# A minibinder for an acyl-CoA thioesterase

A tryptophan on one of the target's strands lies beside a helix, in a hydrophobic patch covered by the binder. The target is an acyl-CoA thioesterase from unclassified Elusimicrobiota, possibly a single domain of it, and the binder has 79 residues.

Target: MDKKRYEIEHVVEPDEIDAFRHVNNVVYLKWFIRIAAEHCASAGWSVKKMCEELGQGWIIKSHQLEYLIPVKPYQKVKIVTWVEYVKAASSERRYEALDERGRVCAKGSTIWVWVDYRTGRPLRIPAEIAKSFGF

Starting binder: DDDDDDDSLSIFLELFKIMQVFKSDPEKFYEGLREMIKKYSTPDELEQILIFLLFFGAEFGLEPDDMVKEFQKFVKELQ

Computed backbone of the complex, before any changes:
Amino acid sequence: MDKKRYEIEHVVEPDEIDAFRHVNNVVYLKWFIRIAAEHCASAGWSVKKMCEELGQGWIIKSHQLEYLIPVKPYQKVKIVTWVEYVKAASSERRYEALDERGRVCAKGSTIWVWVDYRTGRPLRIPAEIAKSFGF
Amino acid sequence: DDDDDDDSLSIFLELFKIMQVFKSDPEKFYEGLREMIKKYSTPDELEQILIFLLFFGAEFGLEPDDMVKEFQKFVKELQ
């Protein structure tokens, strides 16, 4: 299975580190969810398309974060995301933040459900979306 | 109560409504966001608001760094 990956490089800003030299969960969410949105847009699945053209799209079901190696101000990290699975109406997206040695500093997952935005009813994920991410 | 299972969709729809006004009336957006944070105040609900802001907000002109700072500020004000 060729799971399509999307990557960016990010230099940790000083204000992303608290007084105790930790990246808090909000900053990891900022990195991970932003790259998820960028990945979707790069495959042609913008918010505008979902909301204005289809009336269908993602809602979040759950998320998890795991913090492994602390990062420091001005450290360069590689943020990576991919879709791990696609089922009928649900999908799991995973994330990693890697240091320059390739060690995983943090990882996360989000589970999304594809819904009709008018009714909230789960709908089958469109086949062309699944194909865009390697399914 | 018996409506809690639909909170994610409700959060999304309310947030989407206020995001549409950000470019023309940023203060009205922030008023709406503060109201949502009061209404959806559990840790899970607050994280869902943040995730939706981060995932959808850029197309409405919301900068991620500013959004995170203002979100955290509003949450802290209500504690």

All structures and binding changes here are computed predictions, with no laboratory measurement behind them. Each variant mutates the incumbent, the best binder so far, and is compared with it.

## The third helix and its surroundings

We begin with Phe55 to Val. On the binder's third helix, Phe55 contacts that tryptophan, Trp112, along with the target's Ile33, Ala36, Ala37, Cys40 and Trp58. The mutation is predicted to be very harmful. Valine reaches only Trp112, probably leaving much of the pocket empty.

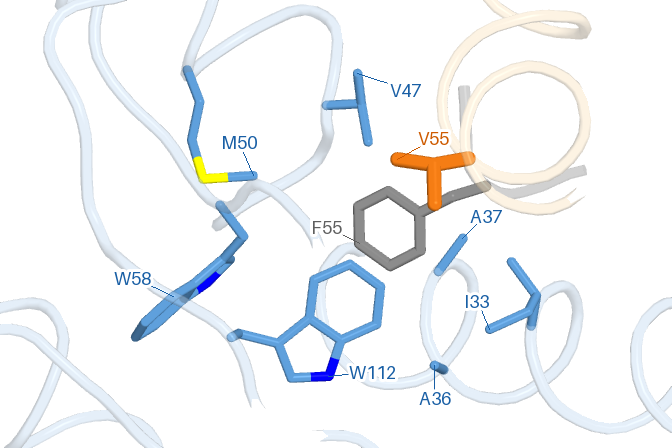
Phe55 to Val near Ile33, Trp58 and Trp112, with the old side chain gray, the new one orange and target residues blue. Each close-up shows one of several predicted models, with close polar atoms joined by dashes; a bond that most other predictions lack is treated as absent in the text.

Leu50 to Tyr replaces a residue resting on the target's Val26. The prediction is harmful. Tyrosine adds contact with Leu29 and a hydrogen bond to the Val26 backbone, but the binder's first helix loses its hold on Ile60 and rearranges its other contacts. The larger ring may disturb how the binder sits.

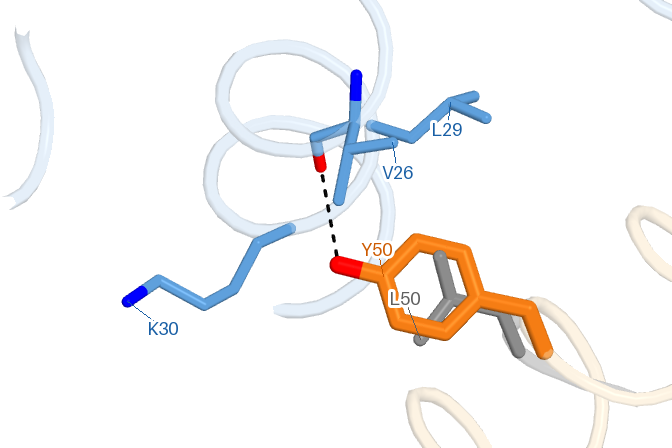
Leu50 to Tyr beside the target's Val26, Leu29 and Lys30.

One variant combines Leu13 to Trp, Glu59 to Trp and Lys69 to His. On the target, Leu13 grazes Tyr117, Glu59 touches Ser46 and hydrogen-bonds to the backbone of Val47 and Lys48, and Lys69 pairs with Asp15. The set is predicted to be harmless, though no better, and is not kept. Trp13 covers the target's loop from Tyr117 to Gly120, Trp59 meets Lys48, Cys51 and Glu52, and the salt bridge disappears. Gains and losses may cancel.

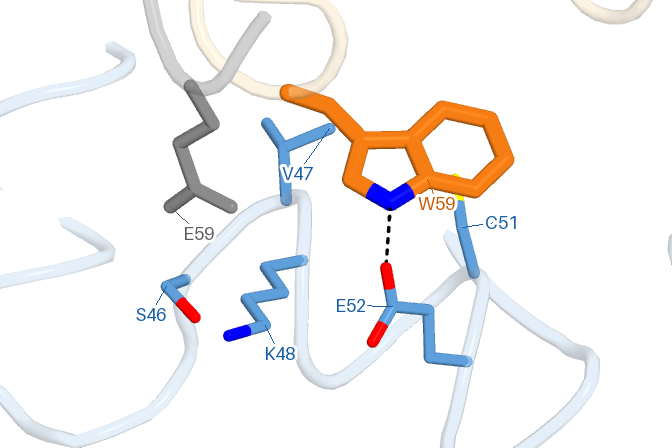
Glu59 to Trp near the target's Lys48, Cys51 and Glu52.

Next come Leu50 to Glu, Phe56 to Tyr and Gln72 to His. Leu50 and Gln72 both touch the target's Val26, while Phe56 touches Val47. Together they are predicted to be harmful. Tyr56 hydrogen-bonds to Tyr117 and the Trp58 backbone, but Val26 is left largely uncovered and the binder shifts. No single mutation can be blamed from this variant.

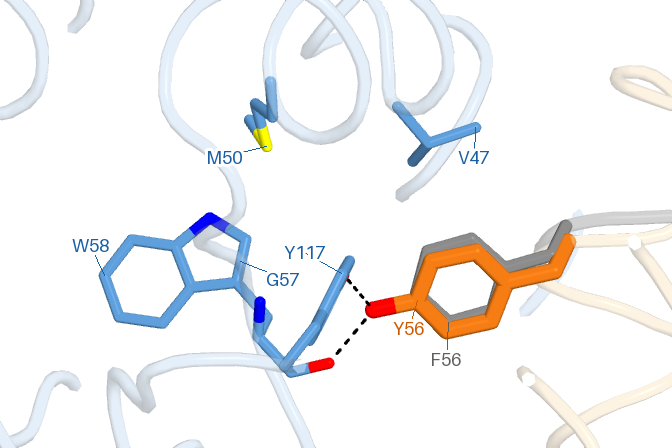
Phe56 to Tyr among the target's Val47, Trp58 and Tyr117.

Glu59 to Ser shortens the side chain lying against the target's Ser46 and Val47. This is predicted to be helpful, and the variant becomes the incumbent. Serine keeps the hydrogen bond to the Lys48 backbone, while the binder's Glu47 gains contact with Leu29, and Phe56 with Tyr117. A small polar group may let the helix settle better, although some contacts are also lost.

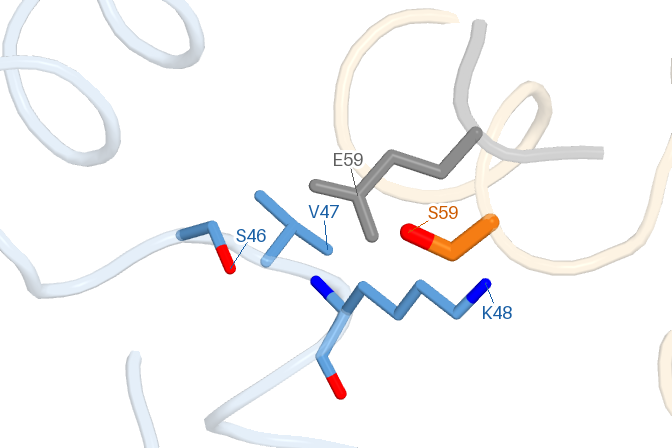
Glu59 to Ser beside the target's Ser46, Val47 and Lys48.

## The strand carrying Ile59 and Ile60

Phe52 to Leu alters a residue lying across the target's Ile59 and Ile60. The predicted effect is harmless, and the incumbent stays. Leucine retains only Ile60, suggesting that a smaller hydrophobic group suffices here.

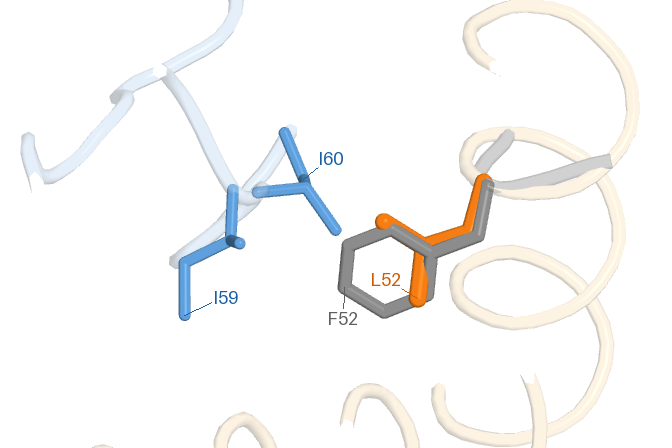
Phe52 to Leu against the target's Ile59 and Ile60.

On the first helix, Phe12 to Arg replaces a ring touching the target's Ile59 and Tyr117. It is predicted to be harmful. Arginine still reaches Ile59 but loses Tyr117; a flexible, charged chain probably suits this surface less well than a flat hydrophobic ring.

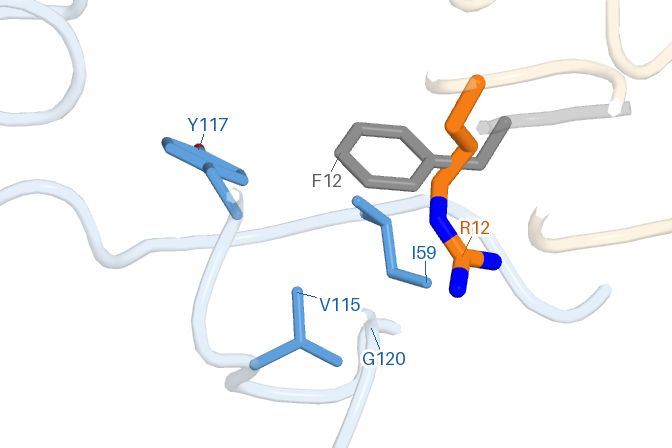
Phe12 to Arg near the target's Ile59 and Tyr117.

Phe12 to Met, Ile51 to His and Phe56 to Leu arrive together. Besides the contacts of Phe12, Ile51 touches the target's Leu29, Ile33, Ile60 and His63, and Phe56 now touches Val47, Cys51 and Tyr117. The combination is predicted to be severely harmful. Met12 keeps both partners, but His51 loses Ile33, Leu56 only brushes Val47, and the binder's Glu47 lets go of His63. Weaker packing at several places is a plausible cause.

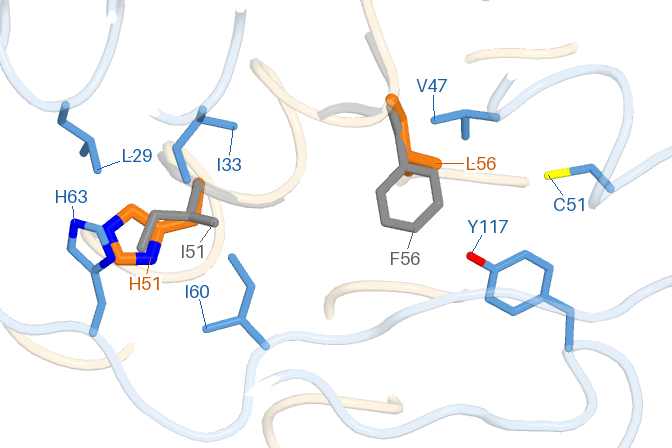
Ile51 to His and Phe56 to Leu, with the target's Leu29, Ile33, Val47, His63 and Tyr117.

## The helical wall around Leu29 and Ile33

Phe55 to Met returns to the pocket, where the incumbent's ring touches the target's Ile33, Ala37, Val47, Met50, Trp58 and Trp112. The prediction is harmful. Methionine reaches Ala36 and Cys40 but misses Val47, Met50 and Trp58, and the binder's Ser59 loses its hydrogen bond. Like valine, it seems unable to replace the ring's breadth.

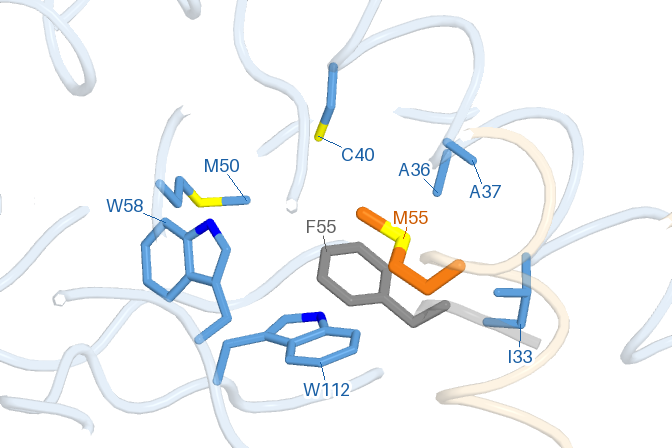
Phe55 to Met among the target's Ile33, Met50, Trp58 and Trp112.

Another variant joins Phe12 to Tyr, Ile51 to Tyr and Gln72 to Phe. The old residues touch, respectively, the target's Ile59 and Tyr117, the groove between Leu29 and Ile60, and Val26. These mutations are jointly predicted to be harmful. Tyr12 trades Tyr117 for a hydrogen bond to the Ile60 backbone, and Phe72 keeps Val26. Tyr51 hydrogen-bonds to His63, while the binder's Glu47 loses its own bond there, so the new bonds may merely displace existing interactions.

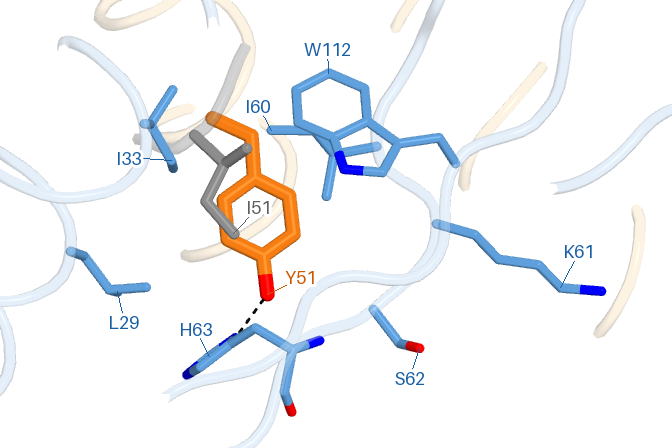
Ile51 to Tyr near the target's Leu29, Ile33, Ile60 and His63.

Leu54 to Ile changes the branching of a side chain against the target's Leu29, Lys30 and Ile33. This is predicted to be harmless, with no gain, so leucine stays. Isoleucine holds the same partners and adds Arg34; similar size and hydrophobicity probably explain the tolerance.

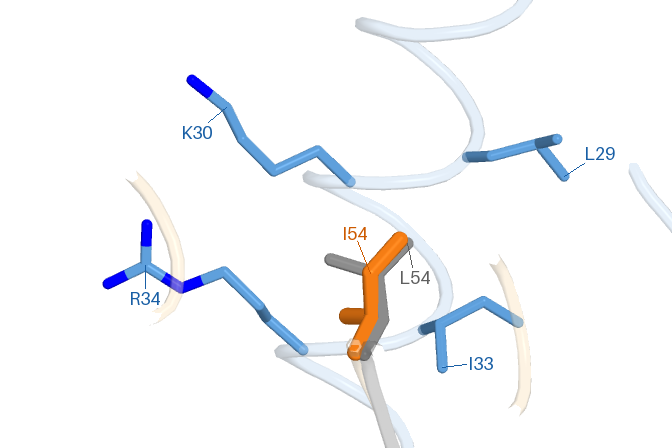
Leu54 to Ile beside the target's Leu29, Lys30, Ile33 and Arg34.

Leu50 to Glu now appears alone, replacing a residue that covers the target's Val26 and Leu29. A very harmful effect is predicted. Glutamate scarcely reaches Val26, and the binder's Leu54, Phe55 and Phe56 each lose contact too. A carboxylate is likely to be poorly accommodated against these hydrocarbon side chains.

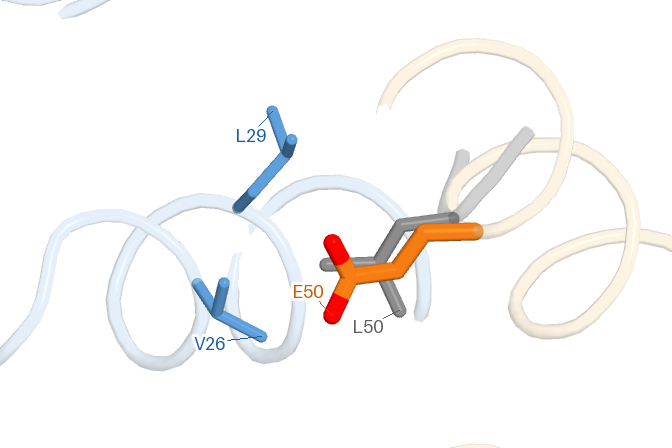
Leu50 to Glu facing the target's Val26 and Leu29.

Ile51 to Trp enlarges the residue between the target's Leu29, Ile33, Ile60 and His63. It is predicted to be strongly harmful. Tryptophan keeps all these partners and adds Thr110, so the contacts do not explain the result. Together with the histidine and tyrosine variants, it suggests that rings fit this groove poorly.

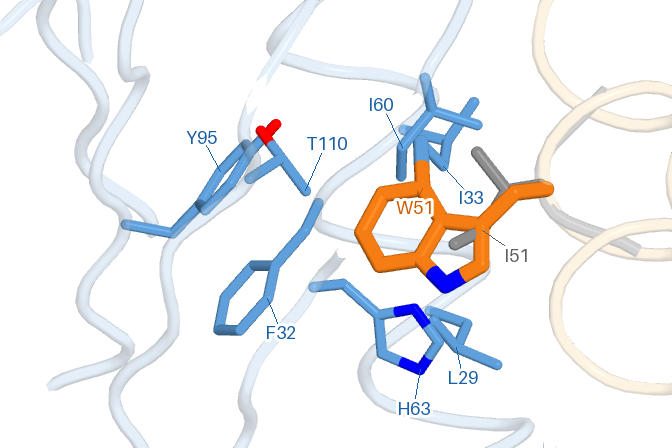
Ile51 to Trp among the target's Leu29, Ile33, Ile60, His63 and Thr110.

## The loop around Tyr117

Asp5 to Ile, Leu9 to Phe and Leu13 to Gln all lie on the first helix. In the incumbent, Asp5 forms a salt bridge with the target's Lys61, Leu9 touches Gly120, and Leu13 touches Thr119. The trio is predicted to be helpful and is carried forward. Ile5 meets Ile59 and Val113, Phe9 spans Ile59, Tyr117, Thr119 and Gly120, and Gln13 just brushes Arg118. Broader hydrophobic coverage probably outweighs the lost salt bridge, though the credit cannot be divided.

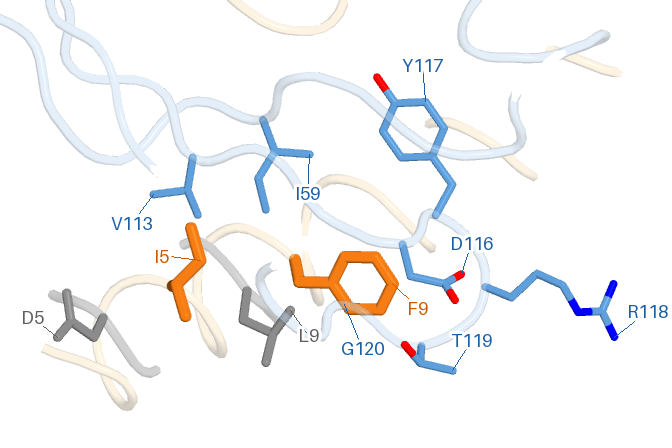
Leu9 to Phe and Asp5 to Ile near the target's Ile59, Val113, Tyr117 and Gly120.

Phe9 to Asp, Phe12 to Tyr and Phe52 to Tyr change rings that all touch the target's Ile59, with the first two also on Tyr117. The prediction is very harmful. Asp9 and Tyr52 make no lasting contact, Tyr12 has only a hydrogen bond to the Ile60 backbone, and the binder shifts, detaching Ile5. Added polarity probably breaks up the hydrophobic cluster.

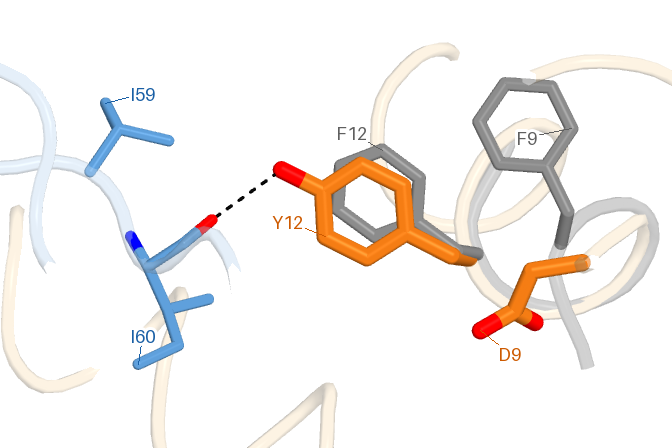
Phe9 to Asp and Phe12 to Tyr near the target's Ile59 and Ile60, with the old binder laid onto the new pose.

Phe56 to Met replaces the ring bridging the target's Val47, Cys51 and Tyr117. It is predicted to be harmful. Methionine retains only Val47, suggesting that it cannot span the gap between helix and loop.

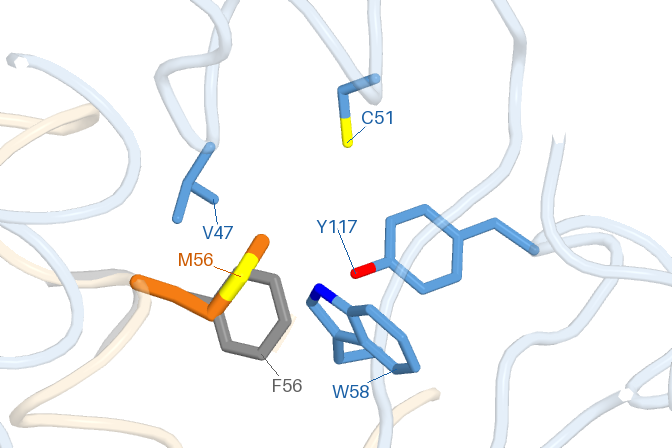
Phe56 to Met near the target's Val47, Cys51 and Tyr117.

## The interface as a whole

The best design carries Asp5 to Ile, Leu9 to Phe, Leu13 to Gln and Glu59 to Ser. It is predicted to bind better than the starting design, with a confidently modelled interface.

Final binder: DDDDIDDSFSIFQELFKIMQVFKSDPEKFYEGLREMIKKYSTPDELEQILIFLLFFGASFGLEPDDMVKEFQKFVKELQ

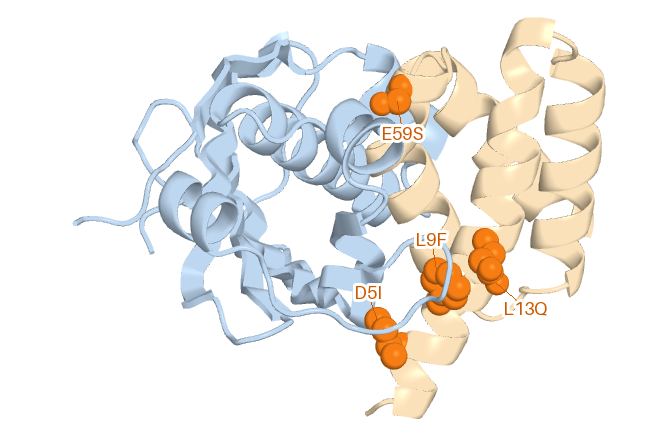
The final complex, with the target pale blue, the binder pale orange and side chains that differ from the start as orange spheres.

The predictions favor a hydrophobic third helix with closely fitted side chains. The binder's Phe55 fills the pocket by the target's Trp58 and Trp112, Phe56 bridges Val47 and Tyr117, Ile51 suits the groove by Ile60, and Leu50 covers Val26 and Leu29. Position 52 tolerates leucine, position 54 tolerates isoleucine, and position 59 does best with a small, polar serine.

On the first helix, they favor phenylalanine at position 12 and, as a set, Ile5, Phe9 and Gln13, with the hydrophobic side chains covering the target's Ile59, Val113 and the Tyr117 loop. They disfavor charge at binder positions 12 and 50, bulky rings at 50 and 51, and smaller or more flexible replacements at 55 and 56. Extra hydrogen bonds do not appear to compensate for disturbed hydrophobic packing.